Engineer: The target is ferredoxin-thioredoxin reductase subunit B from Selenomonadaceae, and the binder is a nanobody.

Target sequence: MPDAPDYNSTYEPEANAARYGMRVNPKTYHVMSTLEKLGMNQTRFGAPYCPCLPNHSEDTICPCRYMREMKACRCGLYVRKDDVK

Starting nanobody: QVQLVESGGGMVQPGGSLRLSCAASGFTSGILYMSWVRRAPGKGPEWVSVIADITGTISYADSVEGRFTISRDNAKNTLYLQMNSLKPEDTALYYCARLVYSDGRVRSYWGQGTQVTVSS

Computed backbone of the complex, before any changes:
């Protein structure tokens, strides 16, 4: 069996949301579209870089540094608990 | 029960063609993308091609672009890989894979593979 790269946590968005005190976006289609783009970035560029940030660096591998430290997710995969009704 | 079954492998001379199929069953919804991955003797896995389910975006590894074509037939729940201008370097066990989003995470599913051997 082929091995997957070490970015397994990127693909557990509910676990990440819980870890960082956020929520996964309730719009399921948007979540799936974003995850699809992350997978494509991993295939094409070797890591699941955020599709809505311009740089490819350790800071932009999903969940990016801004999500982890500032609770800001430009792609809208993660939303703040205050922003979900 | 979800299942992926590859077929269409075989022996072929350099320059030849093969068409691989991957029949899927038991999948319902949440499909993100479908892909072909290969493992050559003594080497680790190498992705070959991917088709994204929602956007339809297709991508190929540089080593196969222009020679291989990924496609799907949703009515038959089958993924295809048309391989043309085959080279000895394409010799490998070819797997199909699906990534599915469910239960708050992405899950991957793989078949058992089909062997492609290119030799003169």
């Amino acid at each position: 069996m082929p091995d997957a790269p070490d970015y397994n946590s990127t693909y557990e968005p509910e676990a990440n949301a819980a870890r960082y005190g956020m929520r996964v976006n309730p719009k399921t289609y948007h979540v799936m579209s974003t995850l699809e783009k992350l997978g494509m970035n991993q295939t094409r560029f070797g890591a699941p870089y955020c599709p809505c940030l311009p740089n490819h660096s350790e800071d932009t591998i999903c969940p990016c540094r801004y999500m982890r430290e500032m609770k800001a997710c430009r792609c809208g995969l993660y939303v703040r608990k205050d922003d979900v009704k | 029960q979800v299942q992926l079954v590859e077929s269409g492998g075989g022996m072929v001379q350099p320059g030849g063609s093969l068409r691989l199929s991957c029949a899927a069953s038991g999948f319902t919804s949440g499909i993100l993308y479908m892909s072909w991955v290969r493992r050559a003797p003594g080497k680790g896995p190498e992705w070959v091609s991917v088709i994204a389910d929602i956007t339809g975006t297709i991508s190929y590894a540089d080593s196969v672009e222009g020679r291989f074509t990924i496609s799907r037939d949703n009515a038959k729940n089958t993924l295809y890989l048309q391989m043309n201008s085959l080279k000895p370097e394409d010799t490998a066990l070819y797997y199909c894979a699906r990534l599915v989003y469910s239960d708050g995470r992405v899950r991957s599913y793989w078949g058992q593979g089909t062997q492609v051997t290119v030799s003169s």

Where do they meet?

Analyst: Mainly along a target helix bearing M32, L35, E36, G39 and M40, with further contacts around Y11 and the target's N-terminus. Numbering is sequential along each chain and follows no antibody scheme. All structures and outcomes here are computed predictions, so real binding may differ.

Engineer: With the starting nanobody as the reference, what does A52S+D103G do?

Analyst: Predicted binding is about the same, so the reference stays. In CDR2, A52 rests against the target's E36, and serine hydrogen-bonds to it instead, but the binder's D53, I54 and T55 each lose a hydrogen bond to that glutamate. These changes may offset each other. Position 103 in CDR3 makes no lasting contact either way.

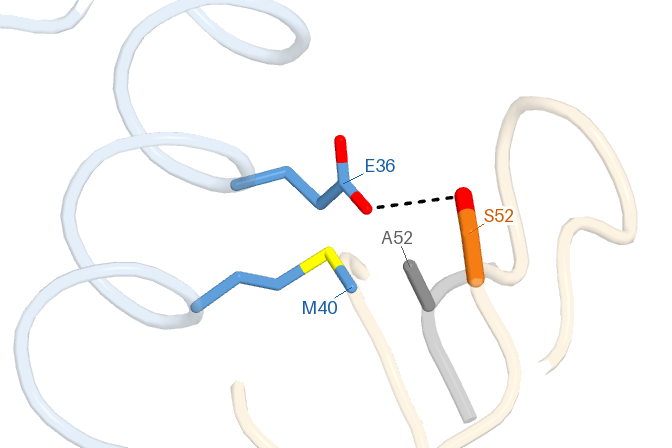
A52S beside target residues E36 and M40, with the old side chain in gray, the new one in orange and the target's residues in blue. Only one of the repeated predictions is pictured each time, with dashes for its possible hydrogen bonds; the text counts only contacts that most of the models share.

Engineer: What about A52G?

Analyst: It is predicted to bind more tightly and becomes the reference. Glycine only grazes the target's E36 and M40, yet the binder's Y33 gains hydrogen bonds to target T43 and the backbone of G39, and binder I54 reaches target S33. Removing the methyl group may let neighboring residues settle against the helix.

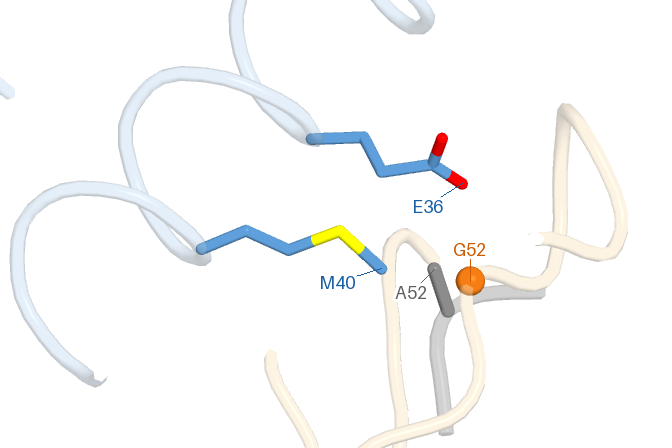
A52G with target residues E36 and M40.

Engineer: How does L32S in CDR1 fare?

Analyst: It brings a large predicted loss. Leucine lies against the target's M32 and L35, a hydrophobic patch that a small polar serine probably cannot cover. The variant has no reliable modelled placement, so its new contacts cannot be described.

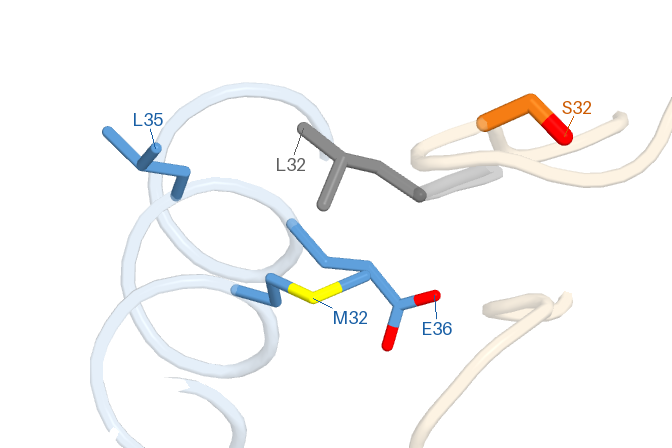
L32S with target residues M32, L35 and E36.

Engineer: And G52R?

Analyst: The modelled interface deteriorates, and glycine stays. Arginine makes fuller contact with the target's E36 but brings its positive charge near target R44. The binder's Y33 and D53 also lose hydrogen bonds to the helix, so both crowding and repulsion may contribute.

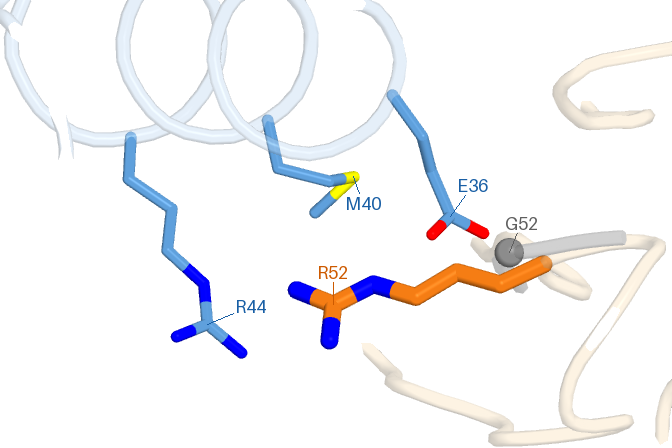
G52R with target residues E36, M40 and R44.

Engineer: What happens with Y33L in CDR1?

Analyst: This variant is predicted to bind far more tightly and is the new reference. Tyrosine touches the target's G39 and hydrogen-bonds to its backbone and to target T43. Leucine gives up those bonds and nestles against target E36, G39 and M40. A glycine leaves a hollow on a helix surface, and leucine plausibly fits this one better than the longer, rigid tyrosine.

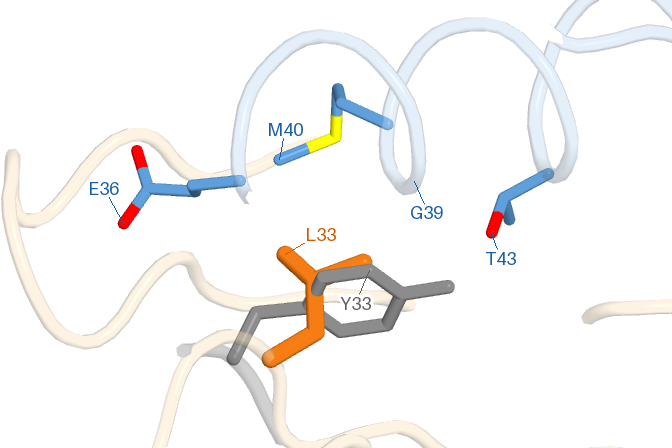
Y33L with target residues E36, G39, M40 and T43.

Engineer: What does L32A do next door?

Analyst: It is predicted to bind more weakly and is dropped. Where leucine covers the target's M32 and L35, alanine only brushes M32. The nanobody shifts, and although its I31 finds new contacts, its L33 leaves target G39 and M40. This suggests that L32 also helps hold its neighbor in place.

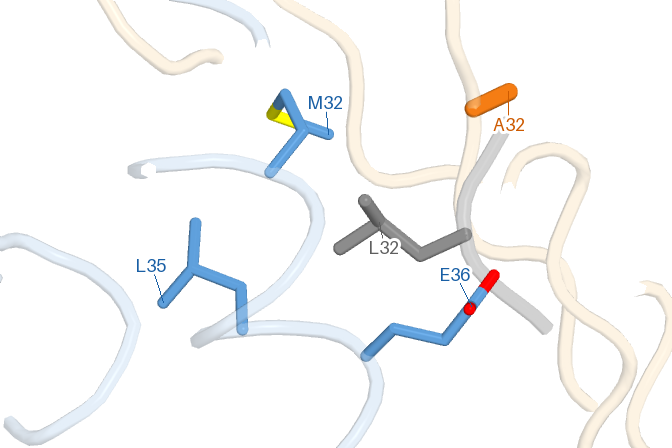
L32A with target residues M32, L35 and E36.

Engineer: And the pair L32W+I54H?

Analyst: That is a predicted loss, so neither is kept. Despite its size, tryptophan only skims the target's M32 and E36 and loses leucine's contact with L35. In CDR2, histidine keeps isoleucine's contacts with target Y29 and S33 and the backbone hydrogen bond to E36, but no longer lies against M32 or E36. The nanobody shifts again. Tryptophan may be too bulky, though the two mutations' effects cannot be separated.

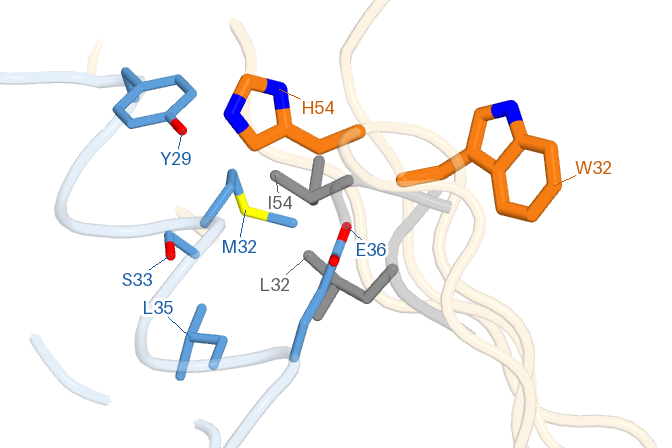
L32W+I54H with target residues Y29, M32, S33, L35 and E36.

Engineer: What is the prediction for G52L?

Analyst: The modelled interface deteriorates sharply, and the reference keeps its glycine. Leucine presses against the target's E36 and M40, which glycine hardly reaches. Meanwhile binder L33 loses target M40, binder I54 loses target S33, and binder T55 loses its backbone hydrogen bond to the glutamate. The added side chain seems to make its contacts at its neighbors' expense.

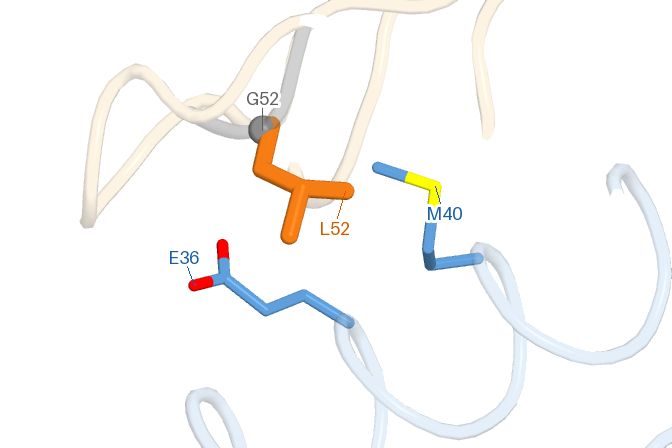
G52L with target residues E36 and M40.

Engineer: How about D53R+I54Y?

Analyst: The prediction hardly moves, and the reference stands. Position 53 bonds to the target's E36 through its backbone, which may be why even a charge reversal is tolerated. Tyrosine at 54 preserves much of isoleucine's role, touching target Y29, M32 and S33, and adds a backbone hydrogen bond to Y29 without evident benefit.

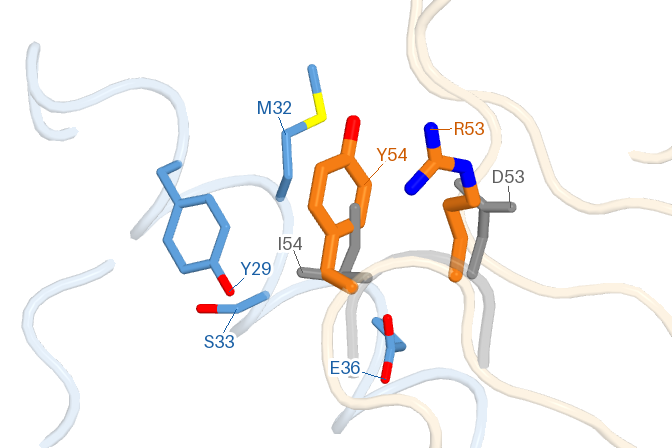
D53R+I54Y with target residues Y29, M32, S33 and E36.

Engineer: What does T57F do, further along CDR2?

Analyst: Predicted binding is essentially unchanged, so threonine stays. Both side chains lie against the target's M40, and the phenyl ring also extends to target R44. The contacts do not explain why that extra reach brings no advantage.

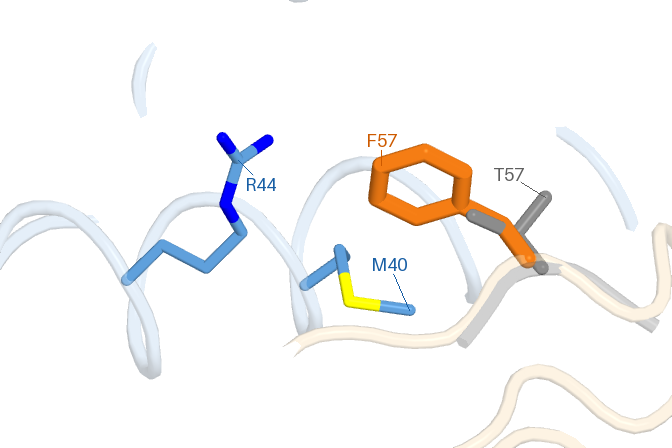
T57F with target residues M40 and R44.

Engineer: And D53V+V106A?

Analyst: The pair gives a predicted gain, and both mutations enter the reference. Valine at 53 keeps the backbone hydrogen bond to the target's E36 while removing a negative charge near it. In CDR3, alanine at 106 retains the backbone hydrogen bond and the contact with target Y11 but no longer reaches target L35. Binder Y101 gains contact with target M32 and leaves P13, while binder G104 loses its backbone bond to target E14. Less repulsion or a resettled CDR3 could be responsible, but neither mutation can be credited alone.

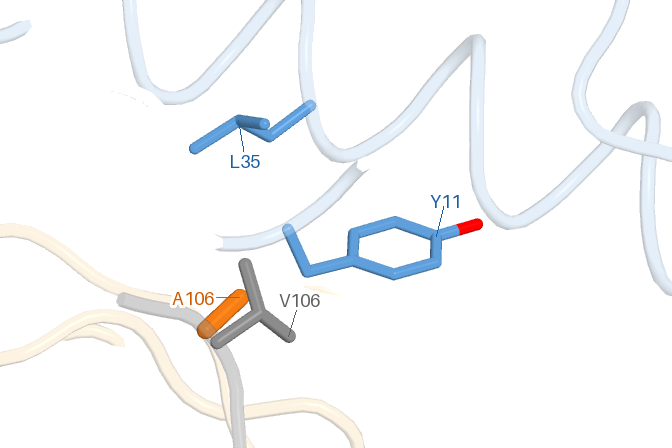
V106A with target residues Y11 and L35.

Engineer: How does G30H+M34A in CDR1 compare?

Analyst: It comes out about level in predicted binding and is not carried forward. Histidine at 30 rests on the target's M32, which glycine only grazes, and binder Y101 picks up target T28. Position 34 has no stable contact with the target as either methionine or alanine. Target M32 is already covered by the binder's L32, I54 and Y101, so another partner may add little.

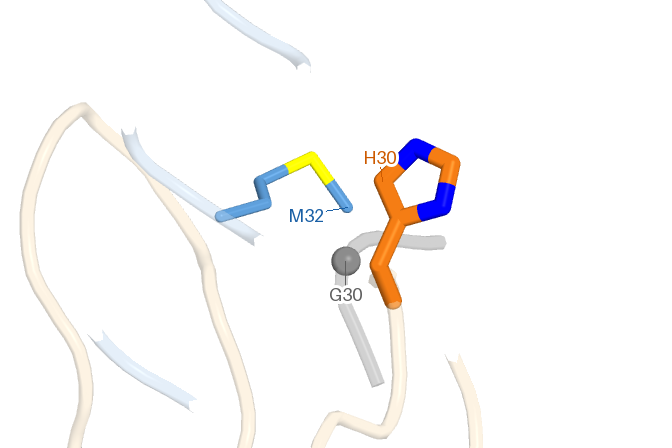
G30H with target residue M32.

Engineer: What about L32F?

Analyst: This variant is predicted to bind more weakly, so leucine remains. In the reference, leucine spans the target's M32, L35 and E36, whereas phenylalanine misses M32. Some contacts return in CDR3, but framework residue R39 loses a salt bridge with target D3. Being hydrophobic appears insufficient at 32: the branched leucine probably matches this patch better than a flat ring does.

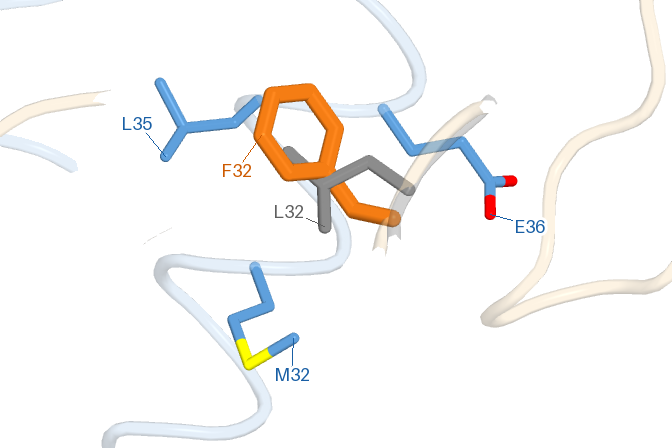
L32F with target residues M32, L35 and E36.

Engineer: What happens with T55Y+A106L?

Analyst: The modelled interface deteriorates, and both mutations are set aside. Tyrosine at 55 spreads over the target's S33, E36 and K37 and keeps the backbone hydrogen bond to E36, but the bond from threonine's hydroxyl is gone. Leucine at 106 touches target Y11 and L35, yet lacks alanine's backbone hydrogen bond with Y11, and binder Y101 comes off target M32. Each mutation trades a hydrogen bond for more surface contact, and either trade could be the costly one.

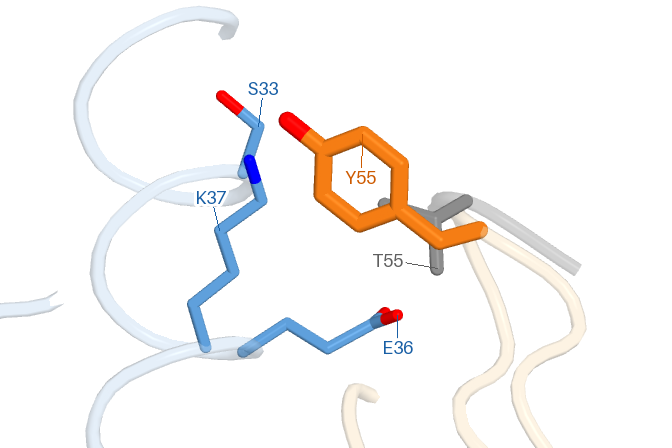
T55Y with target residues S33, E36 and K37.

Engineer: And V53A?

Analyst: There is no clear predicted gain or loss, and valine stays. Alanine makes the same backbone hydrogen bond to the target's E36, consistent with the side chain mattering little here. Elsewhere, binder Y101 swaps target M32 for P13 and binder G104 regains its backbone bond to target E14, so these two arrangements of CDR3 may be worth about the same.

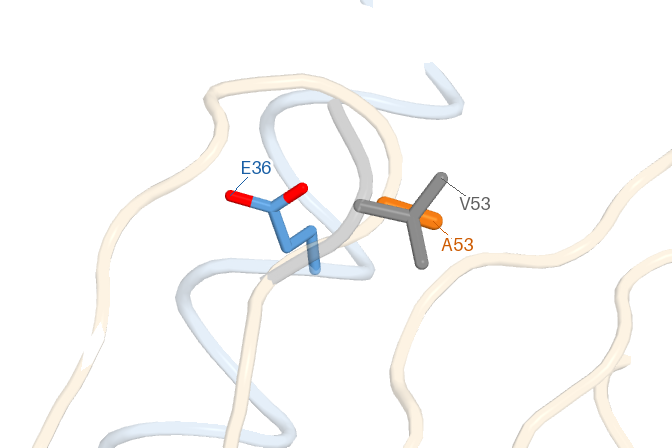
V53A with target residue E36.

Engineer: How does T57I fare?

Analyst: It is predicted to bind about as well as the reference, which is retained. Isoleucine only brushes the target's M40, where threonine makes fuller contact. Binder I54 also stops resting against target E36, and framework Y95 leaves target M1. With threonine, phenylalanine and isoleucine performing alike, position 57 seems to be a tolerant edge of the interface.

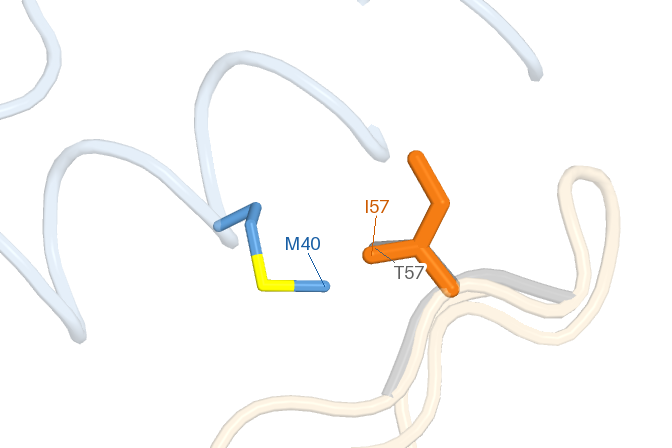
T57I with target residue M40.

Engineer: What does G52H do?

Analyst: It produces a large predicted loss and is discarded. Histidine lies against the target's E36 and M40, but binder V53 loses its backbone hydrogen bond to that glutamate, binder T55 no longer rests against it, and binder V50 leaves target T43. Arginine, leucine and histidine differ widely in chemistry and all do worse than glycine, which points to bulk as the shared problem.

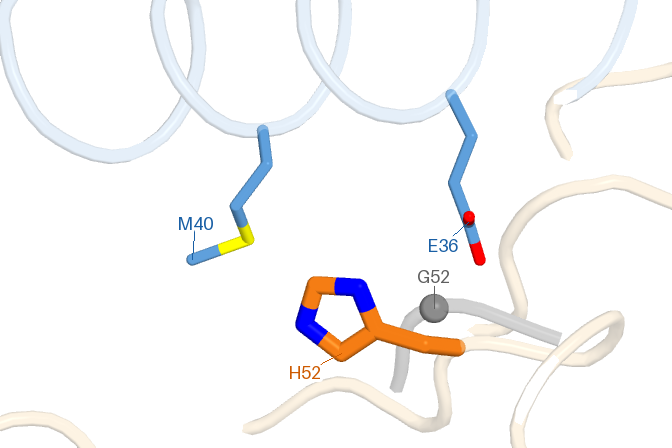
G52H with target residues E36 and M40.

Engineer: What about G104I in CDR3?

Analyst: The modelled interface is neither better nor worse to any clear degree, so the reference holds. Glycine lightly touches the target's E12, P13 and E14, and isoleucine settles against E14. A hydrophobic side chain probably has little to gain from that charged surface.

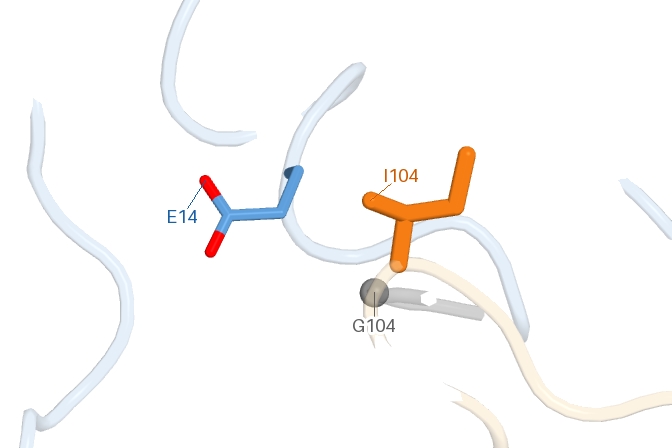
G104I with target residue E14.

Engineer: And V53L?

Analyst: Predicted binding stays much the same, and the mutation is not adopted. Leucine keeps the backbone hydrogen bond to the target's E36 and adds no contact of its own, as with aspartate, arginine, valine and alanine. The position of the main chain appears to be what counts.

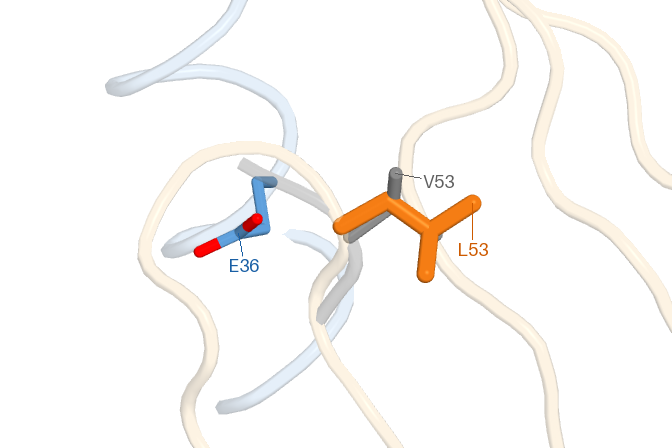
V53L with target residue E36.

Engineer: Which design is best overall?

Analyst: The one carrying Y33L+A52G+D53V+V106A. It is predicted to bind far more tightly than the starting nanobody, and its interface is modelled with confidence.

Final nanobody: QVQLVESGGGMVQPGGSLRLSCAASGFTSGILLMSWVRRAPGKGPEWVSVIGVITGTISYADSVEGRFTISRDNAKNTLYLQMNSLKPEDTALYYCARLVYSDGRARSYWGQGTQVTVSS

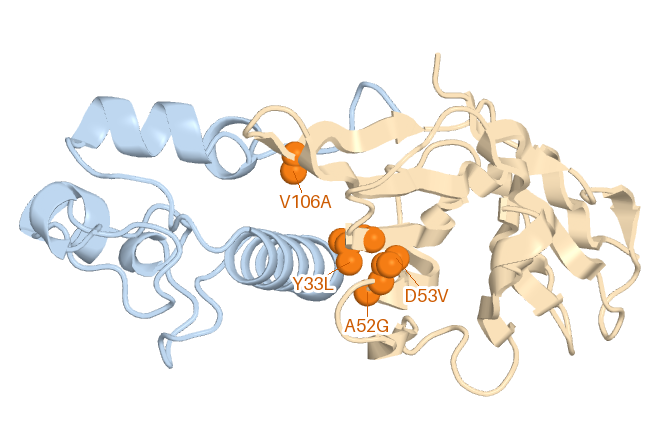
The whole final complex, with the target in pale blue, the binder in pale orange and the side chains that differ from the start as orange spheres.

Engineer: So what does this target want from a binder?

Analyst: The predictions favor a close fit against its helix, led by two leucines in CDR1. Binder L32 covers target M32 and L35, and both smaller and aromatic replacements do worse. Binder L33 sits over target G39 and M40 and is strongly preferred to tyrosine, despite tyrosine's hydrogen bonds.

In CDR2 they favor glycine at 52, apparently because it leaves room for the backbone of residues 53 to 55 and the hydroxyl of T55 to gather around target E36. Binder I54 supplies a hydrophobic side chain against target Y29 and M32. In CDR3, Y101 adds to the cover over target M32 and L35, and A106 bonds backbone to backbone with target Y11, though the evidence for threonine at 55 and a small residue at 106 comes only from paired mutations. The final model also has salt bridges from binder R39 to target D3 and from binder R105 to target E12, which no variant tests directly.

Binder positions 53, 57 and 104 tolerate the single substitutions tried without a predicted gain. What the predictions advise against is bulk at 52, replacing the leucine at 32 and, more tentatively, giving up hydrogen bonds to target E36 or Y11 in exchange for a larger side chain.